Substitutions in a nanobody designed against a bacterial Fido domain-containing protein

The target is a Fido domain-containing protein from bacteria, with this sequence: MEKENGKVEGILAAVYQSVFGGDVYPSLEEKAANLLYFMIKDHPYADGCKRIAASLFLEFLARNNALYRDDSKIISDGALVAITLMIAESIPEEKDIMVNLVMNFLTM

The starting nanobody, numbered sequentially along its chain, is: QVQLQESGGGLVQPGGSLRLSCAASGFTISDKFMRWYRQAPGEEREFVAFIFSILDFTNYADSVKGRFTISRDNGKNTLYLQMNSLKPEDTAVYFCVASIRRGEYSWGQGTQVTVSS

Co-folded model of the target and the binder:
């Protein structure tokens, strides 16, 4: 059961504060990558959490006018699936590696 | 019973080569997130390389990029690390690491690599 009825925006705000509660994050890509990582690794969701995390990540990009570049999506569905699986299987020590991989996909 | 057994370590001169092996049992490595880590005396363990997915997507620490190659042989259920142009800084115990399922990781016992003149 997804707990994101009216709470998706509340979850995003809480994640934003938890991840970025100190210094302001320097770029949109770095914010998006850390959001994706946090949603997959640090939220205790059922088996559907990767799909929820991917959806919230895409919504974050869309709300920041960053989902498309030159009329093309900035990340393909296949790439997003691969990244979410990789993050889910990563160990905590690999956080910076995972975040950097996401950022690289977003900047091409 | 999930187990990872490293081998192939040893003493080698700077500029030399070694090939490490990690034999896996109790699971199939072909679709697993597989890594090499290393730990020098008195230091924290550090990432060396990973191979992910049936597509063999790979990534390397900057310190080994261009010198080390991760690969696997699914028929032998074995992960490899080819180490070329070895430096004294590569001296460490090398560990094979697998993600078995969410939150569950398996580490081998390690194999010693020593690079000295």
């Amino acid at each position: 059961m997804e707990k994101e009825n009216g709470k998706v925006e509340g979850i995003l705000a809480a994640v934003y504060q938890s991840v970025f509660g100190g210094d302001v994050y320097p770029s949109l890509e770095e914010k998006a990558a850390n959001l994706l990582y946090f949603m997959i690794k640090d939220h205790p969701y059922a088996d559907g959490c990767k799909r929820i995390a991917a959806s919230l990540f895409l919504e974050f990009l869309a709300r920041n006018n960053a989902l498309y570049r030159d009329d093309s999506k900035i990340i393909s569905d296949g790439a997003l699936v691969a990244i979410t699986l990789m993050i889910a299987e990563s160990i905590p020590e690999e956080k910076d590696i995972m975040v950097n991989l996401v950022m690289n996909f977003l900047t091409m | 019973q999930v187990q990872l057994q490293e081998s192939g370590g040893g003493l080698v001169q700077p500029g030399g080569s070694l090939r490490l092996s990690c034999a896996a049992s109790g699971f199939t490595i072909s679709d697993k997130f597989m890594r090499w880590y290393r730990q020098a005396p008195g230091e924290e363990r550090e990432f060396v390389a990973f191979i992910f997915s049936i597509l063999d997507f790979t990534n390397y620490a900057d310190s080994v990029k261009g010198r080390f190659t991760i690969s696997r042989d699914n028929g032998k259920n074995t992960l490899y690390l080819q180490m070329n142009s070895l430096k004294p800084e590569d001296t460490a115990v090398y560990f094979c690491v697998a993600s078995i399922r969410r939150g569950e990781y398996s580490w081998g016992q390690g194999t010693q690599v020593t690079v000295s003149s």

All structures and binding outcomes here are computed predictions, with no experimental measurement behind them.

In the first trial, Arg35Lys and Phe52Gly together are predicted to impair binding severely. In the starting design, Arg35 of CDR1 forms a salt bridge with target Glu94 and hydrogen-bonds to the backbone of target Glu89, while Phe52 of CDR2 packs against target Leu85 and Met86. The variant has no reliable pose. Lysine keeps the charge but offers fewer hydrogen-bond donors, and glycine removes the ring entirely, so either could be responsible. The starting design remains the template, the best design so far, on which the next trial builds.

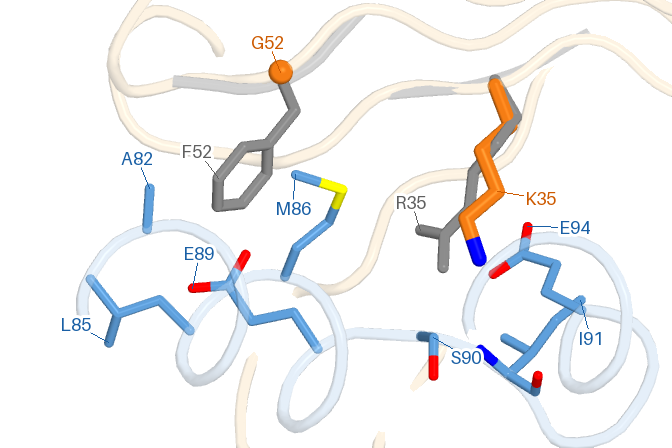
Arg35Lys and Phe52Gly laid onto the template's pose near target Leu85, Met86, Glu89 and Glu94, with old side chains in gray, new ones in orange and target residues in blue. In every panel, a dashed line is a polar contact in that particular model; the text follows the consensus of the predictions, so the two can differ.

With Phe52Ile and Tyr105Thr, the modelled interface deteriorates sharply. Tyr105 of CDR3 lies against target Ser90 and Ile91 and hydrogen-bonds to the Ser90 backbone. Both substitutions exchange an aromatic ring for a short, branched side chain that may cover too little surface, and the variant cannot be placed with confidence.

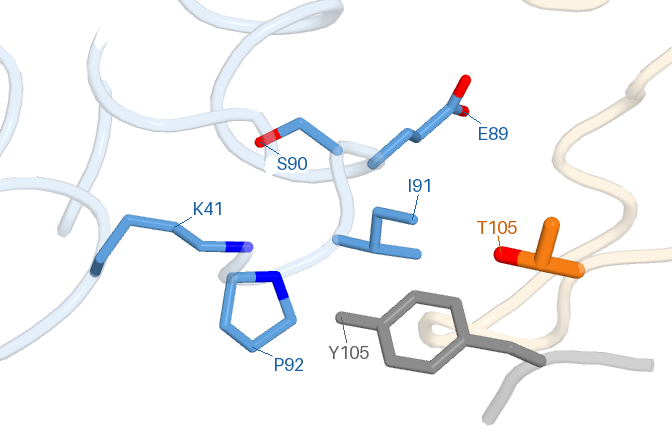
Tyr105Thr beside target Glu89, Ser90, Ile91 and Pro92.

Phe50Leu, in CDR2, is predicted to improve binding. The phenylalanine touches target Met86 and Leu101, whereas the leucine rests on target Ile97. Binder Phe57 and Asn59 also gain contact with Ile97, and binder Leu55 reaches target Ile83. A smaller hydrophobic residue may let the whole loop settle against the target's helices. This variant becomes the template.

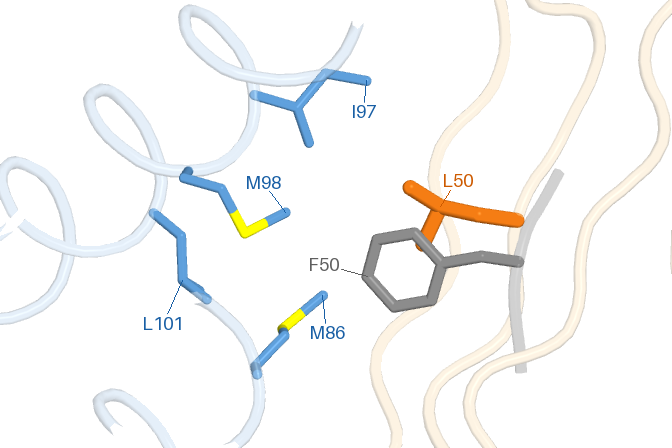
Phe50Leu with target Met86, Ile97, Met98 and Leu101.

Ser99Phe, in CDR3, is expected to reduce affinity greatly. The ring still packs against target Glu89 but cannot make the serine's hydrogen bond to that residue's backbone. Binder Arg102 also loses its bond to the backbone of target Ile40 and touches target Pro44 instead, suggesting that the added bulk displaces CDR3.

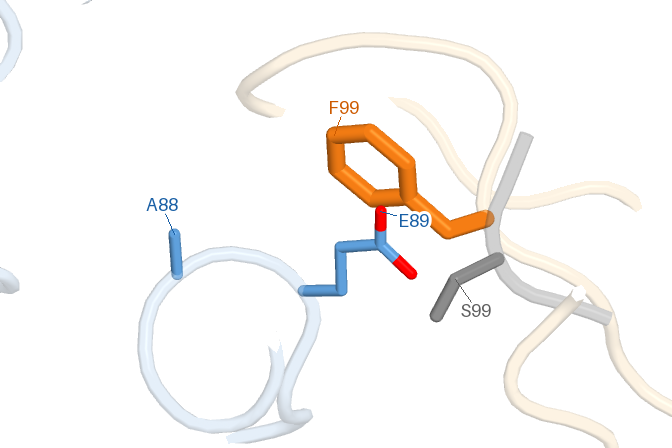
Ser99Phe next to target Ala88 and Glu89.

The variant carrying Phe57Trp and Gly103Leu is predicted to bind far more weakly. Phe57 sits on target Met86, Ile97 and Leu101, and Gly103 of CDR3 only grazes target Ala88. No dependable complex emerges. Tryptophan may overfill its hydrophobic site, or leucine may crowd a loop that needs the flexibility of glycine.

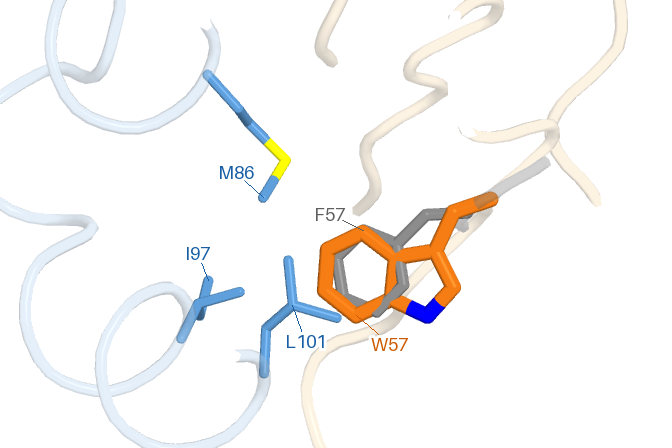
Phe57Trp with target Met86, Ile97 and Leu101.

Combining Phe52Ile with Leu55Phe is predicted to impair binding heavily. In the template, these CDR2 residues cover one target helix, Phe52 at Leu85 and Met86, and Leu55 at Ala82 and Ile83. The variant remains hydrophobic yet has no well-defined pose, which suggests that side-chain shape matters here.

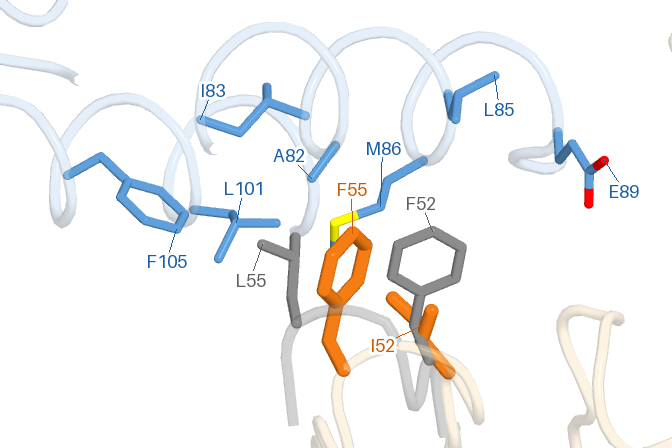
Leu55Phe and Phe52Ile near target Ala82, Ile83, Leu85 and Met86.

Arg35Lys with Leu55Gln makes the modelled interface deteriorate greatly, leaving the binder's position uncertain. Arg35 now touches target Ile91 as well as bonding to Glu89 and Glu94, an arrangement that lysine may not reproduce. Glutamine would also bring a polar amide to the nonpolar target residues Ala82 and Ile83.

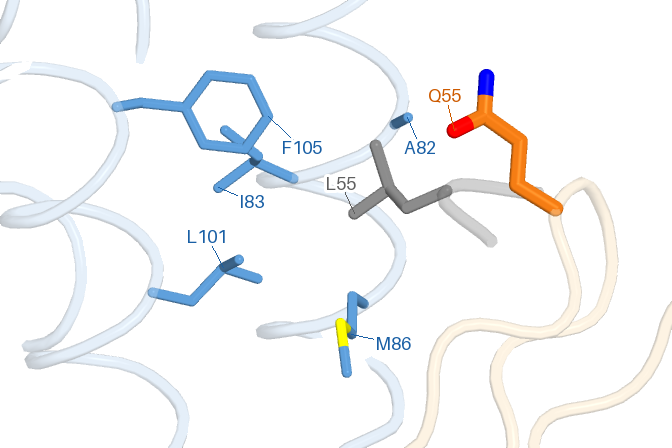
Leu55Gln laid onto the template's pose near target Ala82, Ile83 and Met86.

Tested alone, Phe52Ile is expected to reduce affinity drastically, again without a credible pose. This substitution could therefore account for both earlier losses that include it, leaving the effects of Tyr105Thr and Leu55Phe unknown. Isoleucine probably cannot replace the broad, flat ring against target Leu85 and Met86.

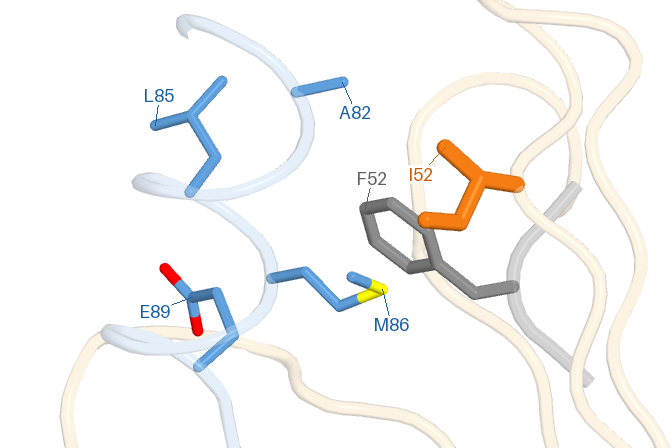
Phe52Ile with target Ala82, Leu85, Met86 and Glu89.

Phe33Leu and Arg102Asn together are expected to enhance affinity. Leu33, in CDR1, retains contact with target Met86, Glu89 and Ser90, gives up Met98, and adds a hydrogen bond from its own backbone to Glu89. Asn102 makes no persistent contact, so the arginine's bond to target Ile40 disappears, as does the hydrogen bond from binder Ser99. Binder Leu50 gains contact with target Glu94, and binder Leu55 with target Met86. The smaller residue at 33 may allow a closer approach, although neither substitution is tested alone. Both enter the template.

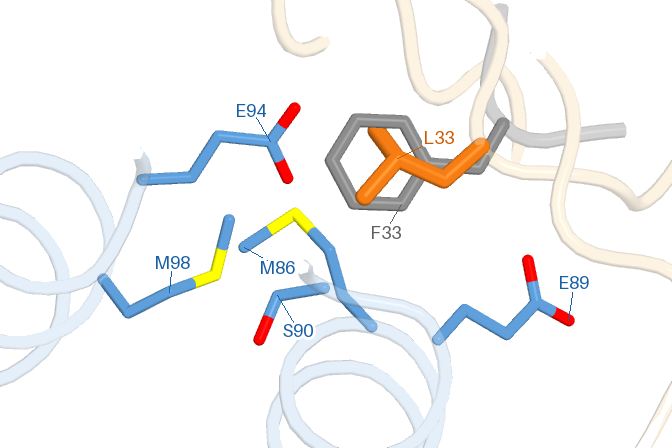
Phe33Leu among target Met86, Glu89, Ser90, Glu94 and Met98.

For Arg35Thr with Asn59Phe, the prediction is much weaker binding. Threonine is short and uncharged, so it cannot keep the salt bridge to target Glu94, and phenylalanine adds bulk where Asn59 of CDR2 meets target Ile97. Without a trustworthy pose, the two effects cannot be separated.

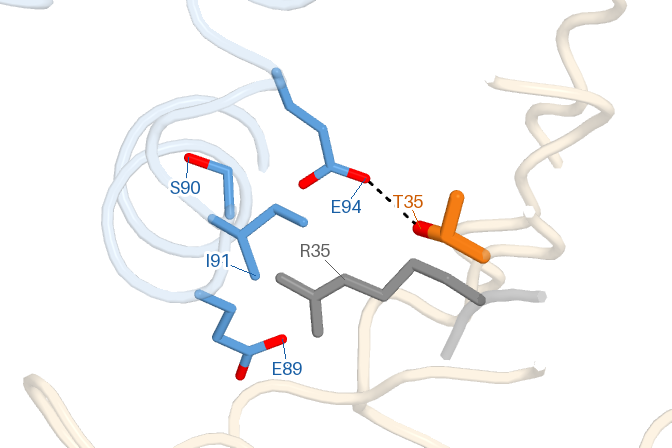
Arg35Thr near target Glu89, Ser90, Ile91 and Glu94.

The modelled interface deteriorates severely with Leu33Ser and Phe57Ser, and no convincing binding mode remains. Both original residues pack against target Met86, with Phe57 also covering Ile97 and Leu101. Small polar serines would probably leave much of this hydrophobic surface uncovered.

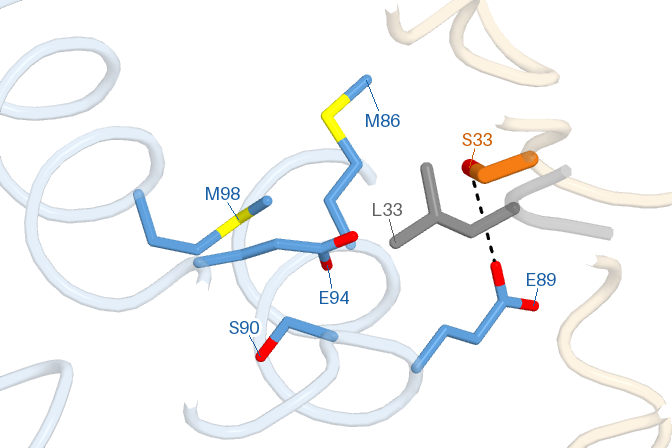
Leu33Ser near target Met86, Glu89, Ser90 and Met98.

Leu33Val with Ile54Val is predicted to impair binding. Val33 keeps the backbone hydrogen bond and the contact with target Met86, but no longer packs against Glu89 or Ser90. In CDR2, Val54 hardly reaches target Ala82, on which the isoleucine rests, and binder Leu55 loses Met86. Shortening both side chains appears to loosen the fit.

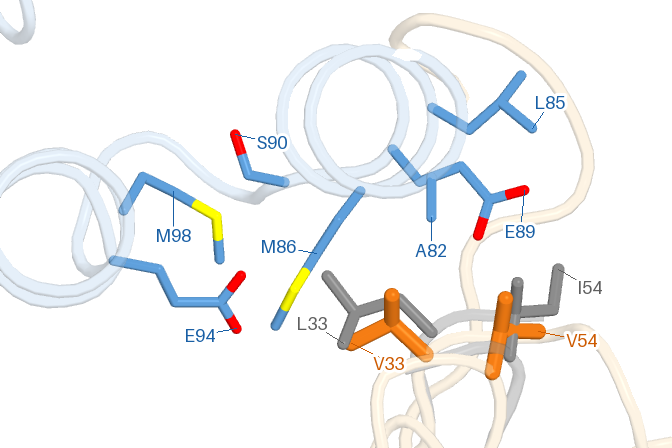
Leu33Val and Ile54Val with target Ala82, Met86, Glu89 and Ser90.

Leu50Tyr is expected to reduce affinity sharply. The leucine fits against target Glu94 and Ile97, whereas the tyrosine variant finds no reliable placement. Together with the earlier gain from removing phenylalanine, this suggests that the site suits a compact aliphatic residue better than a ring.

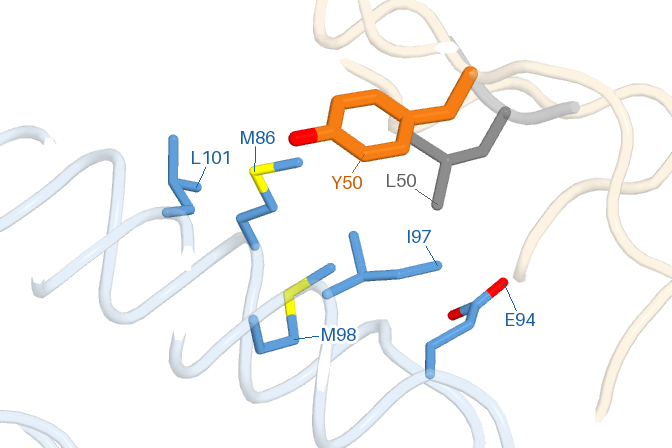
Leu50Tyr with target Met86, Glu94, Ile97 and Leu101.

With Leu55Ile and Ser99Ile, the nanobody is predicted to bind more weakly. Ile55 holds target Met86 but loses Ala82 and Ile83. Ile99 contacts target Ile91 in place of Glu89, and binder Tyr105 loses both its packing and its hydrogen bond at target Ser90. Branching close to the backbone may fit poorly at either position.

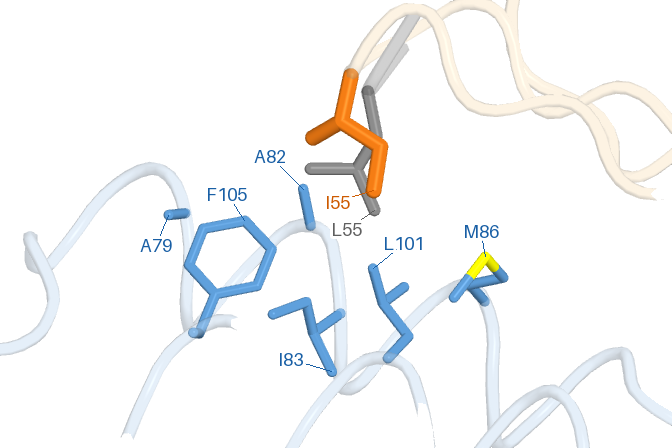
Leu55Ile near target Ala82, Ile83 and Met86.

Phe52Leu and Leu55Ser are jointly predicted to impair binding to a large degree, and the pose is unresolved. In the template, these positions together cover target Ala82, Ile83, Leu85 and Met86. Removing the ring from one and most of the side chain from the other probably strips too much nonpolar contact from this helix.

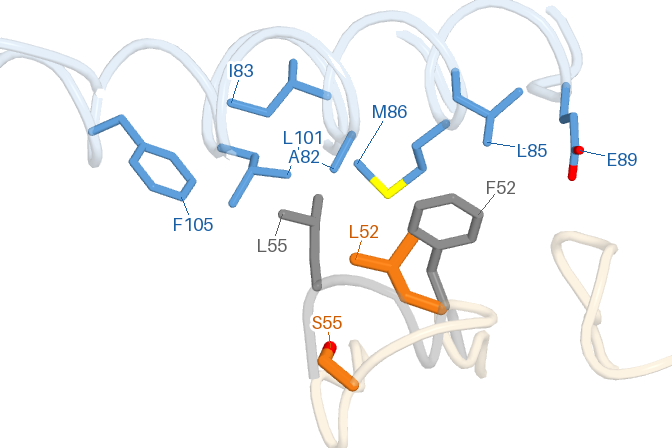
Phe52Leu and Leu55Ser laid onto the template's pose near target Ala82, Ile83, Leu85 and Met86.

When Phe52Leu is paired with Phe57Ile, the modelled interface deteriorates greatly. Leu52 keeps target Ala82 and Met86 but loses Leu85, while Ile57 leaves target Met86 and Ile97 to lie on Leu101 and Phe105. Binder Leu50 loses target Glu94 and Ile97, and binder Leu33 loses target Ser90. New contacts with target Ala79 and Leu101 and a restored hydrogen bond from binder Ser99 do not compensate. The two rings may hold CDR2 in register with the helices.

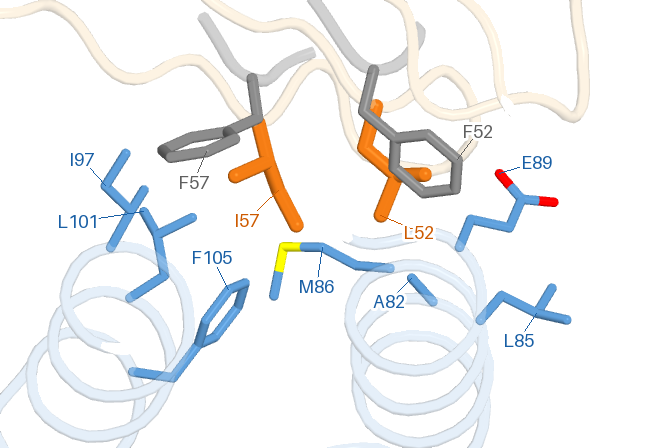
Phe52Leu and Phe57Ile with target Ala82, Leu85, Met86, Ile97, Leu101 and Phe105.

Leu33Gln is expected to reduce affinity. The glutamine packs against target Met86 and hydrogen-bonds to its backbone, but the leucine's contacts with Glu89 and Ser90 are gone. Although binder Ser99 regains its hydrogen bond, binder Leu50 loses target Glu94 and Ile97, and binder Leu55 loses Met86. The polar gains apparently do not repay the lost packing.

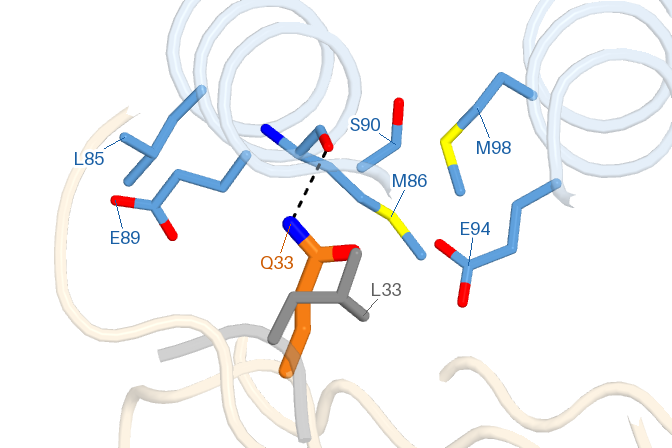
Leu33Gln with target Met86, Glu89, Ser90 and Met98.

The combination of Arg35Asn and Tyr105Phe is predicted to bind much more weakly, with no dependable model of the complex. Asparagine lacks the length and charge to pair with target Glu94, and phenylalanine lacks the hydroxyl that could bond to the backbone of target Ser90. Every variant replacing Arg35 has fared similarly, which points toward the arginine without isolating it.

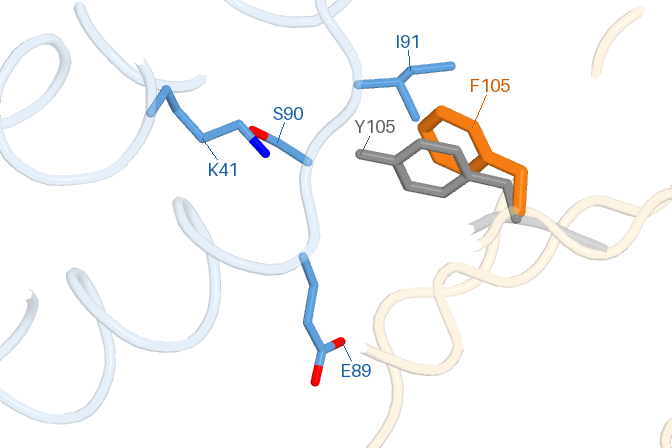
Tyr105Phe laid onto the template's pose near target Glu89, Ser90 and Ile91.

With Ile54Arg and Tyr105Leu, the modelled interface improves. Arg54 only brushes target Ala82 and Leu85, and Leu105 keeps contact with target Ile91 while giving up the packing and hydrogen bond at Ser90. Binder Ser99 recovers its bond to the backbone of target Glu89, and binder Leu50 loses target Glu94. These contacts do not clearly explain the gain, and neither substitution can be credited alone. Both are carried forward.

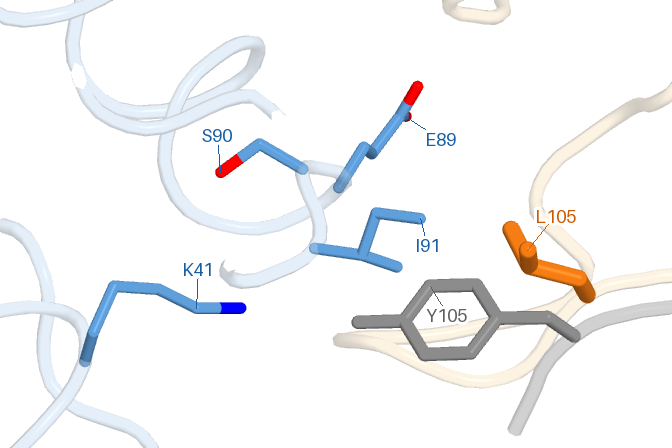
Tyr105Leu beside target Lys41, Glu89, Ser90 and Ile91.

This variant is the best overall, carrying Phe33Leu, Phe50Leu, Ile54Arg, Arg102Asn and Tyr105Leu. It is predicted to bind far more tightly than the starting design, although its interface is modelled with only moderate confidence. Its sequence is: QVQLQESGGGLVQPGGSLRLSCAASGFTISDKLMRWYRQAPGEEREFVALIFSRLDFTNYADSVKGRFTISRDNGKNTLYLQMNSLKPEDTAVYFCVASIRNGELSWGQGTQVTVSS

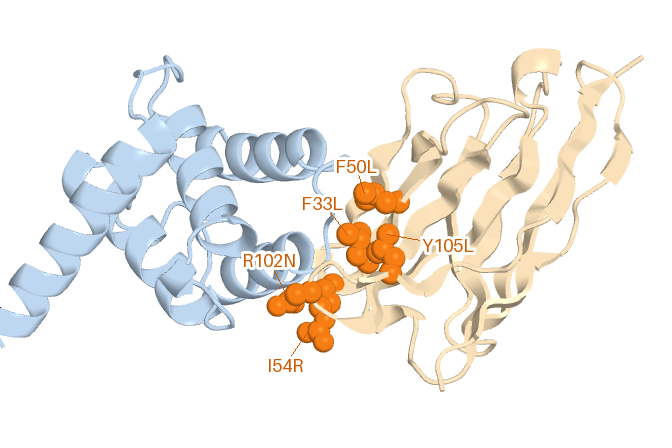
The final complex, with the target in pale blue, the binder in pale orange and side chains that differ from the start as orange spheres.

On the target's helical surface, the predictions favor closely fitted hydrophobic side chains. Binder Phe52 and Leu55 cover target Ala82 through Met86, while binder Phe57 spans target Met86, Ile97 and Leu101, supported at Ile97 by binder Leu50, Asn59 and framework Phe47. Phenylalanine is preferred at binder position 52 and probably at 57. Leucine is preferred at 50 and, on evidence partly or wholly from paired substitutions, at 33 and 55.

At the target's loop from Glu89 to Glu94, the predictions favor polar partners. Binder Arg35 and framework Tyr37 engage target Glu94, binder Arg35, Ser99 and the Leu33 backbone bond to target Glu89, and the binder's Gly103 backbone bonds to target Ala88. Leucine at binder position 105 suffices against target Ile91, and the best design does without packing at 54 or contact at 102. The predictions argue against rings at 50, bulk at 99, polar residues at 33 and loss of the ring at 52. Replacing Arg35, Leu55 or Phe57 also looks unfavorable, though each is tested only alongside another substitution.